Designing a minibinder against Coenzyme PQQ synthesis D

Let's begin with the surface our binder covers. The target is Coenzyme PQQ synthesis D from Myxococcota, possibly a single domain of it, and the site lies mostly on beta strands. They present a hydrophobic patch of isoleucine, phenylalanine, valine and leucine, along with arginines, an asparagine, a threonine and backbone groups available for hydrogen bonding. A loop adds an aspartate.

Here is the target sequence: MSEPSEHATRYRRHPQTAGRIIDGQAFVVTADDNRLHTLNRSATRIWELASAGCTADDAAQMLTEHYAVEFEIARSDAEQCLADLATRRILVRD

And here is the starting binder, 85 residues long: SSEFLEFIETLAVIKKWLLKQLEEEEEEVSPFQLESLKQLKKALKRELKKFKKEGKTKNAEVAEQFIKYVDKVIKKKEKILEENQ

Computed backbone of the complex, before any changes:
Amino acid sequence: MSEPSEHATRYRRHPQTAGRIIDGQAFVVTADDNRLHTLNRSATRIWELASAGCTADDAAQMLTEHYAVEFEIARSDAEQCLADLATRRILVRD
Amino acid sequence: SSEFLEFIETLAVIKKWLLKQLEEEEEEVSPFQLESLKQLKKALKRELKKFKKEGKTKNAEVAEQFIKYVDKVIKKKEKILEENQ
């Protein structure tokens, strides 16, 4: 269940992309601009989570489970990562 | 055999894009695309080492062949980048 509008934005994988994880890193092809993207390990985990759709809060919770990081820092990092991936057309906002 | 099929399907997604890169005529190359390809090659080489250590011979053979495709694209893009310097 998504929260009110400021935390309610849900991200999912862009339908015009295809990607796979190799050695812990995602390699994603964006068909729109015919580019290959590499994601670092935390972005890869966020990209995995976005398969079923996720919010910044979802991603932040996942990050606190895998890294020694406080929730508010993880929330800020997750929001920045999700926005960056959406700008690159790897993810799309619902 | 299910493991092997999953690996083949994983590579097929990227292989389609790689083959397109070999066919297309380009005048410019993004250095970031070249770096992405080099990171892909490194990741595949690490997977290859794991396959060999685990005795997964078919996966290793496929990984070796795929690395050759990646190398061809890298070399093509490096040549274009050098020609534009």
């Amino acid at each position: 269940m998504s929260e009110p509008s400021e935390h309610a934005t849900r991200y999912r994988r862009h339908p015009q992309t295809a990607g796979r994880i190799i050695d812990g890193q995602a390699f994603v092809v964006t068909a729109d601009d015919n580019r290959l993207h590499t994601l670092n390990r935390s972005a890869t985990r966020i990209w995995e989570l976005a398969s079923a759709g996720c919010t910044a809060d979802d991603a932040a919770q996942m990050l606190t489970e895998h890294y020694a990081v406080e929730f508010e820092i993880a929330r800020s990092d997750a929001e920045q990562c999700l926005a960056d991936l959406a700008t690159r057309r790897i993810l799309v906002r619902d | 055999s299910s493991e092997f099929l999953e690996f083949i399907e994983t590579l097929a997604v990227i292989k389609k894009w790689l083959l397109k890169q070999l066919e297309e005529e380009e005048e410019e190359v993004s250095p970031f695309q070249l770096e992405s390809l080099k990171q892909l090659k490194k990741a595949l080489k690490r997977e290859l080492k794991k396959f060999k250590k685990e005795g997964k011979t078919k996966n290793a053979e496929v990984a070796e062949q795929f690395i050759k495709y990646v190398d061809k694209v890298i070399k093509k893009k490096e040549k274009i980048l050098e020609e534009n310097q």

Every structure and outcome we discuss is a computational prediction, and none has been tested in the laboratory.

Two binder helices make most of the contacts. On the first, Thr10, Val13 and Trp17 reach from the target's Arg20 across to its Val29 and Asn34. The second runs past the target's Leu36, Phe27 and Ile22 to Asp23. Each variant is built on, and compared with, the best design so far, which I'll call the working design.

We begin with T10S+W17F+Q39I+L40F, and the modelled interface deteriorates. Ser10 hydrogen bonds to the target's Arg20 but gives up threonine's packing there and on Ile22. Phe17 loses the hydrogen bonds to target Asn34, while Ile39 and Phe40 add contact with target Phe27 and Leu36, respectively. The losses may outweigh that extra packing, but we can't single out one substitution.

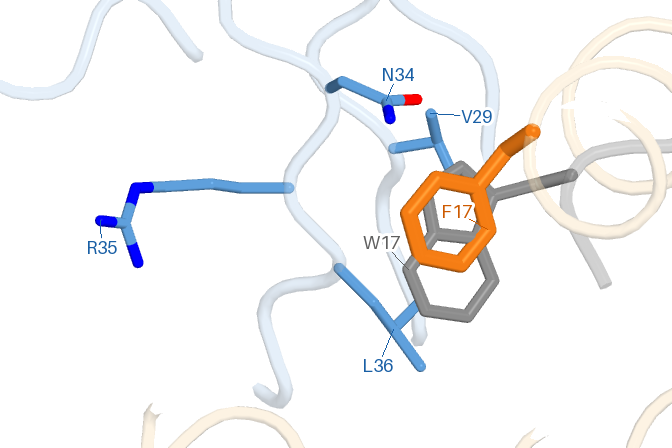
W17F, with the old side chain in gray, the new one in orange, and target Val29, Asn34, Arg35 and Leu36 in blue. In every panel, a dashed line is a polar contact in that particular model; the text follows the consensus of the predictions, so the two can differ.

With R46G, predicted affinity stays about level. Glycine gives up arginine's packing and salt bridge with the target's Asp23. The binder's Lys50 also pairs with that aspartate, which may make Arg46 dispensable. We keep the starting design.

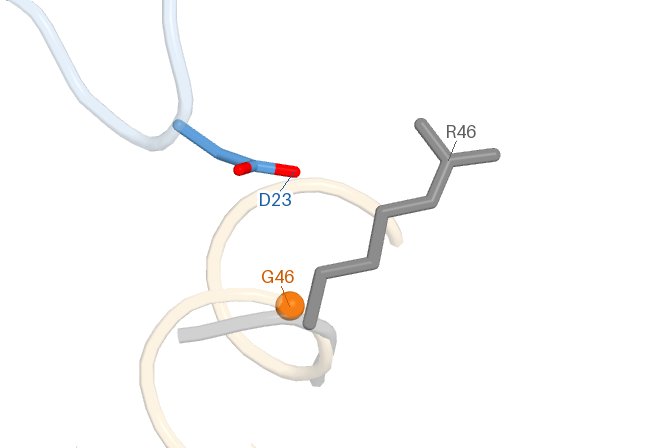
R46G beside the target's Asp23.

Next, L40F+A43R+L44F+K50F is predicted to be severely damaging. Phe40 and Phe44 both lie against target Ile22, and Arg43 bonds to target Asp23 and Gln25. But Asp23 loses its salt bridge to binder position 50, its packing with Arg46 and its backbone hydrogen bond with Glu47. Perhaps so much added bulk unsettles the second helix, though the individual effects are unknown.

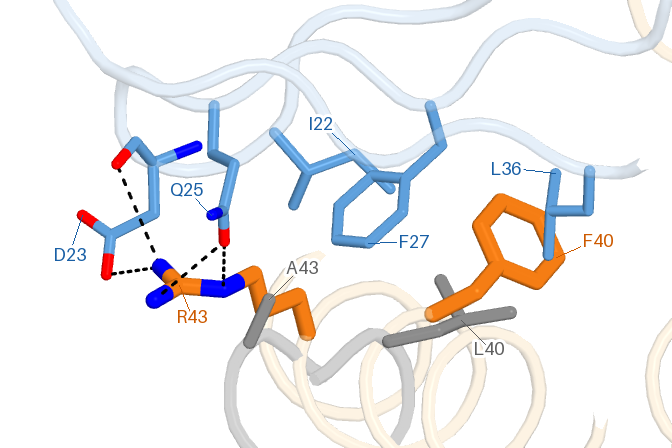
A43R and L40F with target Ile22, Asp23, Gln25, Phe27 and Leu36.

L37V is expected to enhance affinity. The binder's leucine rests against target Leu36, whereas the shorter valine hardly reaches it. Reduced contact doesn't explain a gain by itself, although a smaller side chain might let its neighbors settle more comfortably. This becomes the working design.

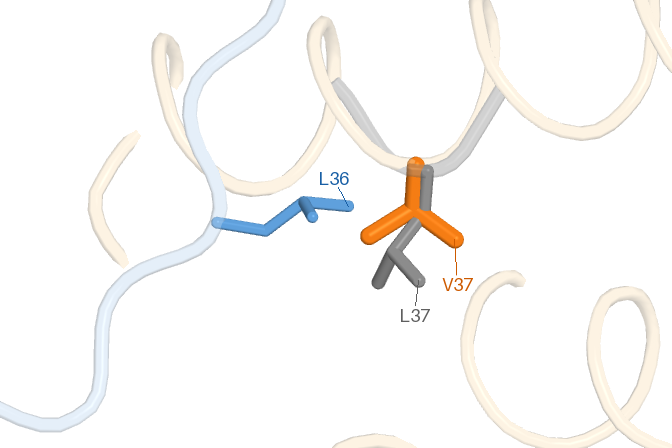
L37V near the target's Leu36.

Now take S36D, which is predicted to be tolerated, without benefit. Serine hydrogen bonds to the backbone of target Leu36, and aspartate bonds to target Thr38 instead. The binder's Gln33 also loses its hold on Leu36. It looks like an even trade, and we keep serine.

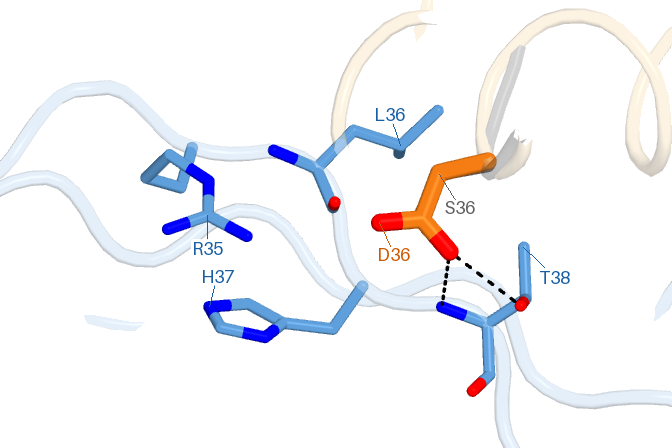
S36D with target Arg35, Leu36, His37 and Thr38.

With I14F, the modelled interface improves. Isoleucine, on the first helix, only grazes the target's Ile22 and Phe27. Phenylalanine presses against both and also reaches Arg20, Val29 and Leu36, while the binder's Leu40 gains contact with Leu36. The ring probably fills space over the hydrophobic patch, shielding it from water. We carry Phe14 forward with Val37.

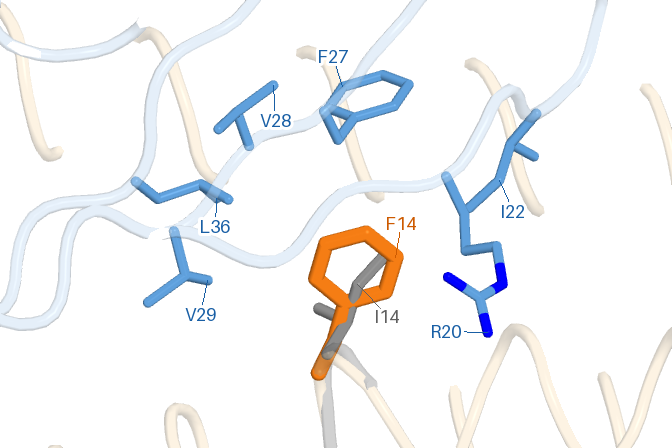
I14F with target Arg20, Ile22, Phe27, Val29 and Leu36.

W17F, this time alone, leaves the modelled interface about as good as before. Either ring covers target Val29, Asn34, Arg35 and Leu36. Phenylalanine lacks the indole nitrogen and loses the hydrogen bonds to Asn34, but the binder's Gln21 picks one up to that residue's backbone. I infer that packing is the main job of position 17. Tryptophan stays.

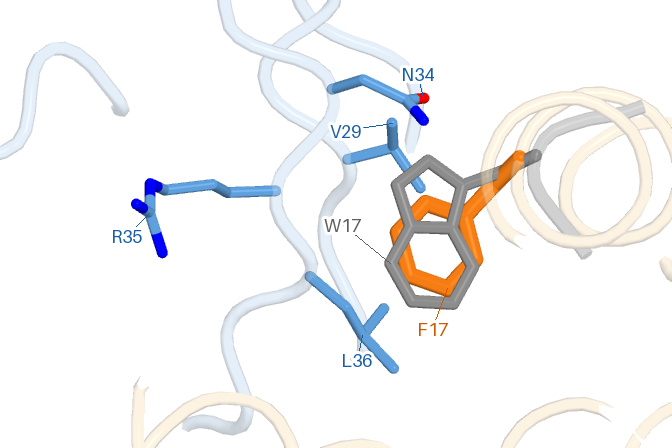
W17F against target Val29, Asn34, Arg35 and Leu36.

E26I is predicted to be neutral. This position lies in a binder loop, where neither glutamate nor isoleucine makes lasting contact with the target, so the interface presumably doesn't sense the lost charge. The working design is unchanged.

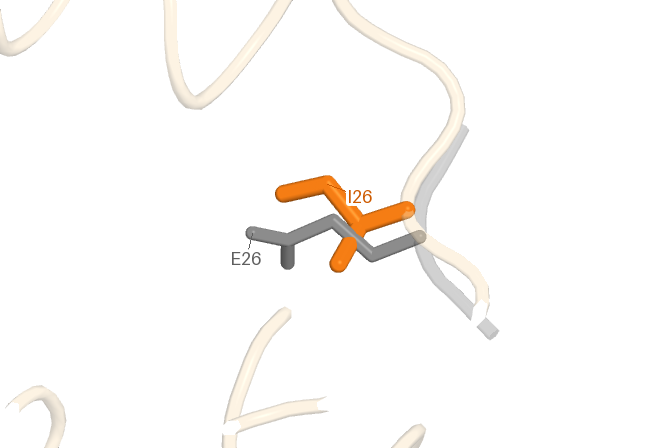
E26I, with no target residue close enough to draw.

V37Y is expected to reduce affinity. Tyrosine restores packing against target Leu36, and the binder's Gln21 and Gln39 gain hydrogen bonds. However, binder Phe14 loses Leu36, Val13 loses target Ala18, and Trp17 loses its bond to the backbone of target Asn34. Since valine outperforms both leucine and tyrosine, bulk here may interfere with the fit elsewhere. We keep valine.

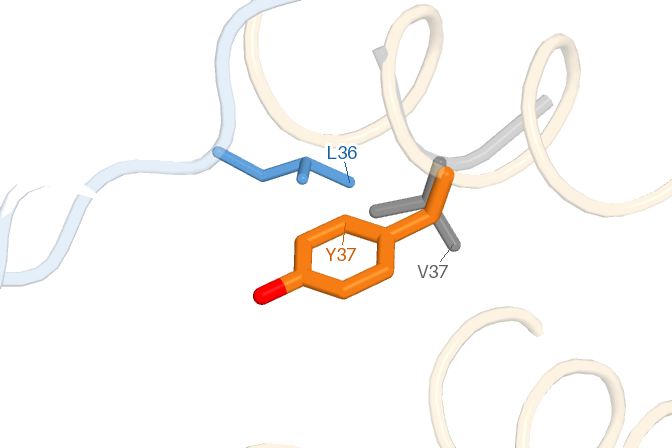
V37Y beside the target's Leu36.

Under V13Q+W17L+K20N+Q33W, the modelled interface deteriorates sharply. Gln13 no longer rests on target Arg20, Leu17 loses target Val29 and the hydrogen bonds to Asn34, and Asn20 scarcely reaches that asparagine. Trp33 gives up glutamine's contacts with target Arg35 and Leu36. Even the binder's unchanged Phe14 loses part of its patch. New contacts from binder Glu3 and Phe7 to Arg20 apparently can't offset such widespread losses, and we set this variant aside.

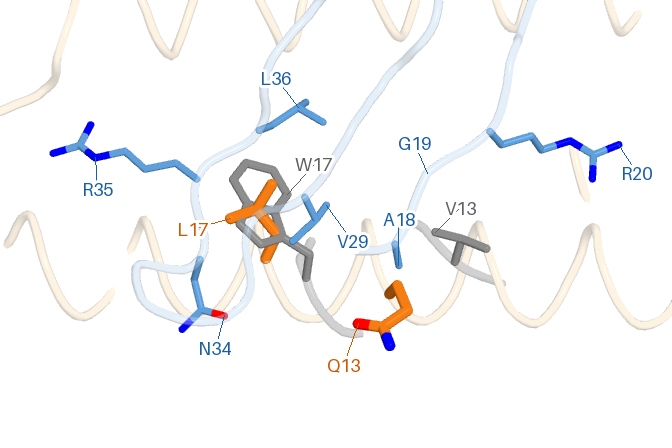
W17L and V13Q with target Ala18, Arg20, Val29, Asn34 and Leu36.

S36D returns, now alongside Phe14, and expected affinity is essentially unchanged. Aspartate again swaps serine's bond to the backbone of target Leu36 for one to Thr38, and binder Gln33 loses its own bond to that backbone. Either small polar residue seems to suit this strand, and serine remains.

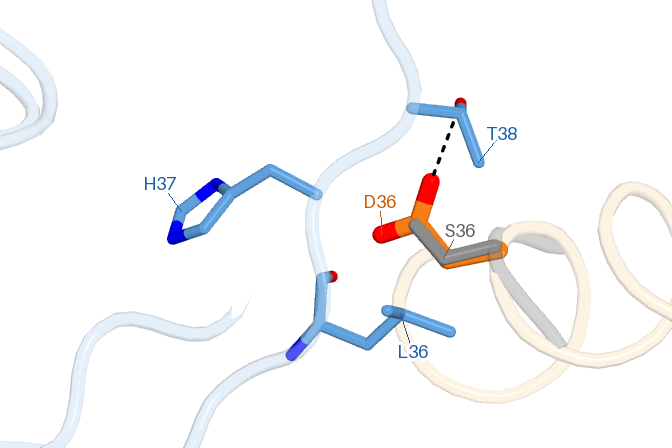
S36D alongside target Leu36, His37 and Thr38.

Q21M is predicted to be highly damaging. In the working design, Gln21 only brushes the target's Asn34, and methionine does the same. Elsewhere, binder Gln39 and Glu47 actually gain contacts, so the contacts don't account for this result. Glutamine's amide does hydrogen bond to Asn34 in several other models, which may point to a role methionine can't fill. We retain glutamine.

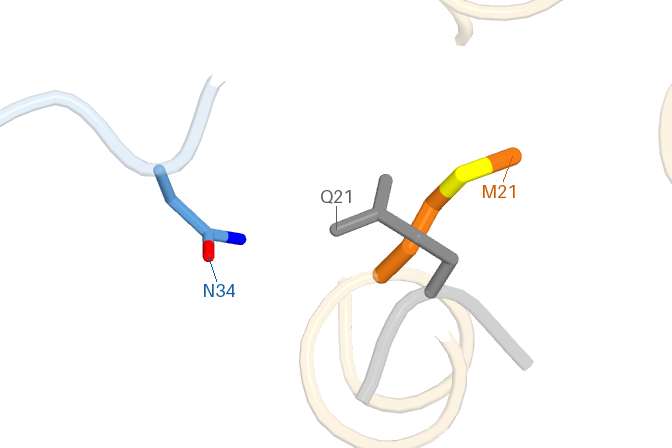
Q21M near the target's Asn34.

With K20T, the modelled interface holds steady. Lysine's long side chain lies against target Asn34, and threonine replaces that packing with a hydrogen bond. The two arrangements appear comparable, and the substitution isn't adopted.

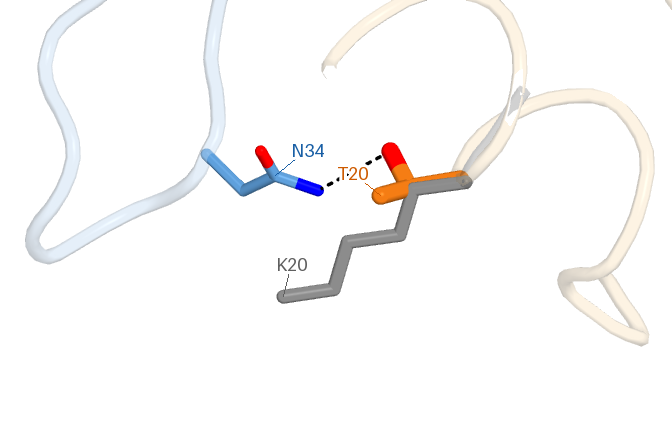
K20T beside the target's Asn34.

Q39N is predicted to be tolerated, with no real gain. Asparagine is one carbon shorter than glutamine but still meets the target's Thr38, suggesting that the extra reach is unnecessary. Gln39 stays in place.

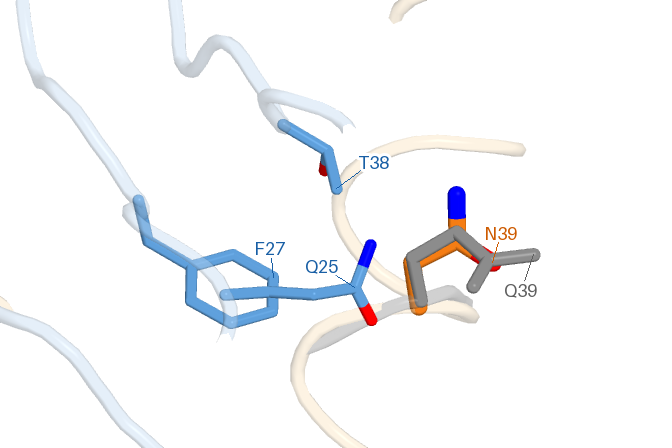
Q39N with target Gln25, Phe27 and Thr38.

The combination F14Y+K20Q+S36D+L40F is predicted to be advantageous. Tyr14 keeps all of phenylalanine's packing and adds hydrogen bonds to the backbone of target Arg20 and Phe27. Gln20 still lies against target Asn34, and Phe40 covers target Phe27 and Leu36 as leucine does. Asp36 contacts target Leu36, His37 and Thr38, with a backbone hydrogen bond to the threonine. The binder's Trp17 and Gln33 lose hydrogen bonds, while its Gln21 gains one to the Asn34 backbone.

Tyrosine is an appealing explanation, because its hydroxyl finds polar partners while its ring covers hydrophobic surface. But no variant isolates it, so the credit belongs to the group. All four substitutions enter the working design.

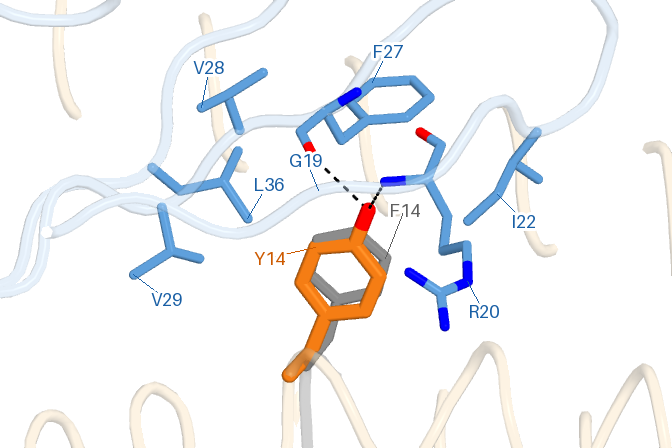
F14Y with target Arg20, Ile22, Phe27, Val29 and Leu36.

V13L+Q21S+D36H+K50H is expected to reduce affinity greatly. Leu13 keeps target Ala18 but loses Gly19 and Arg20. Ser21 drops the bond to the backbone of target Asn34, His36 packs less widely though it bonds to target Thr38, and His50 loses the salt bridge to target Asp23. The binder's Tyr14 also comes away from target Val29 and Leu36. Binder Trp17 and Gln33 regain hydrogen bonds, but the overall fit seems poorer, and we keep none of these changes.

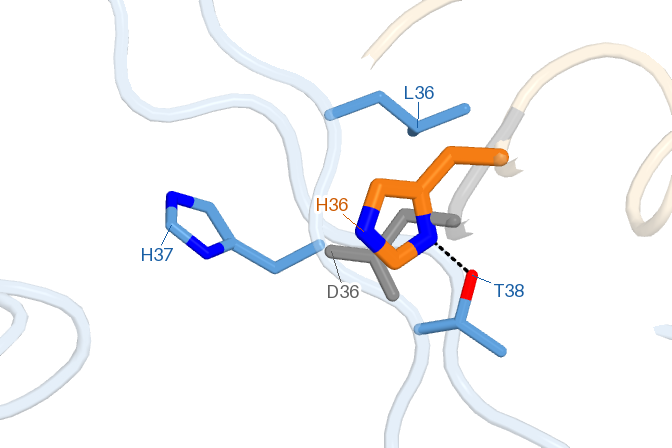
D36H with target Leu36, His37 and Thr38.

K50N makes little difference to predicted affinity. Asparagine loses lysine's salt bridge to target Asp23, much as glycine does at binder position 46. Either bridge seems individually expendable, so losing this one is unlikely to be the whole explanation for the earlier combinations that replace Lys50. Lysine stays.

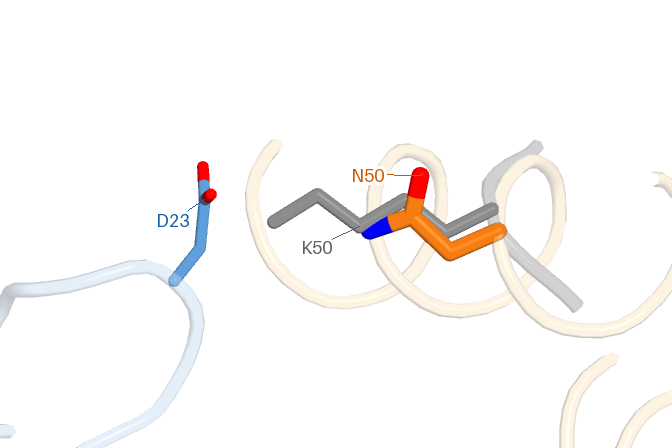
K50N near the target's Asp23.

The best design overall therefore carries I14Y+K20Q+S36D+L37V+L40F relative to the start, and its modelled interface is greatly improved and confidently predicted.

Here is its sequence: SSEFLEFIETLAVYKKWLLQQLEEEEEEVSPFQLEDVKQFKKALKRELKKFKKEGKTKNAEVAEQFIKYVDKVIKKKEKILEENQ

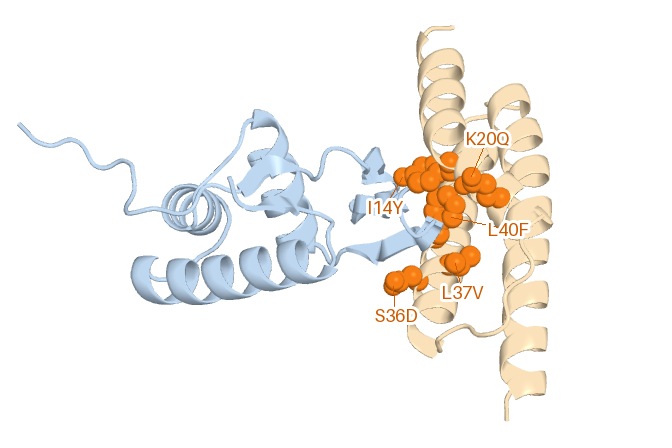
The final complex, with the target in pale blue, the binder in pale orange and side chains that differ from the start as orange spheres.

So what does this target want from a binder? The predictions favor an aromatic ring at binder position 14, spanning the target's Ile22, Phe27, Val29 and Leu36. Phenylalanine helps on its own, and tyrosine, within the best combination, also bonds to the target backbone. Beside it, position 17 accepts tryptophan or phenylalanine. Leucine or phenylalanine at 40 covers more of the patch, although phenylalanine's separate contribution is unknown. Thr10 and Val13 pack around target Arg20 and change only in unfavorable combinations.

Around that hydrophobic center, the predictions favor a small valine at binder position 37, glutamine at 21 near target Asn34, and a small polar residue at 36. Binder positions 20, 26, 39, 46 and 50 each tolerate the single substitution tried. What the predictions discourage is bulk at 37, methionine at 21, several large side chains added together near target Ile22 and Asp23, and changes that pull the ring at position 14 off part of its patch, even when they add contacts elsewhere.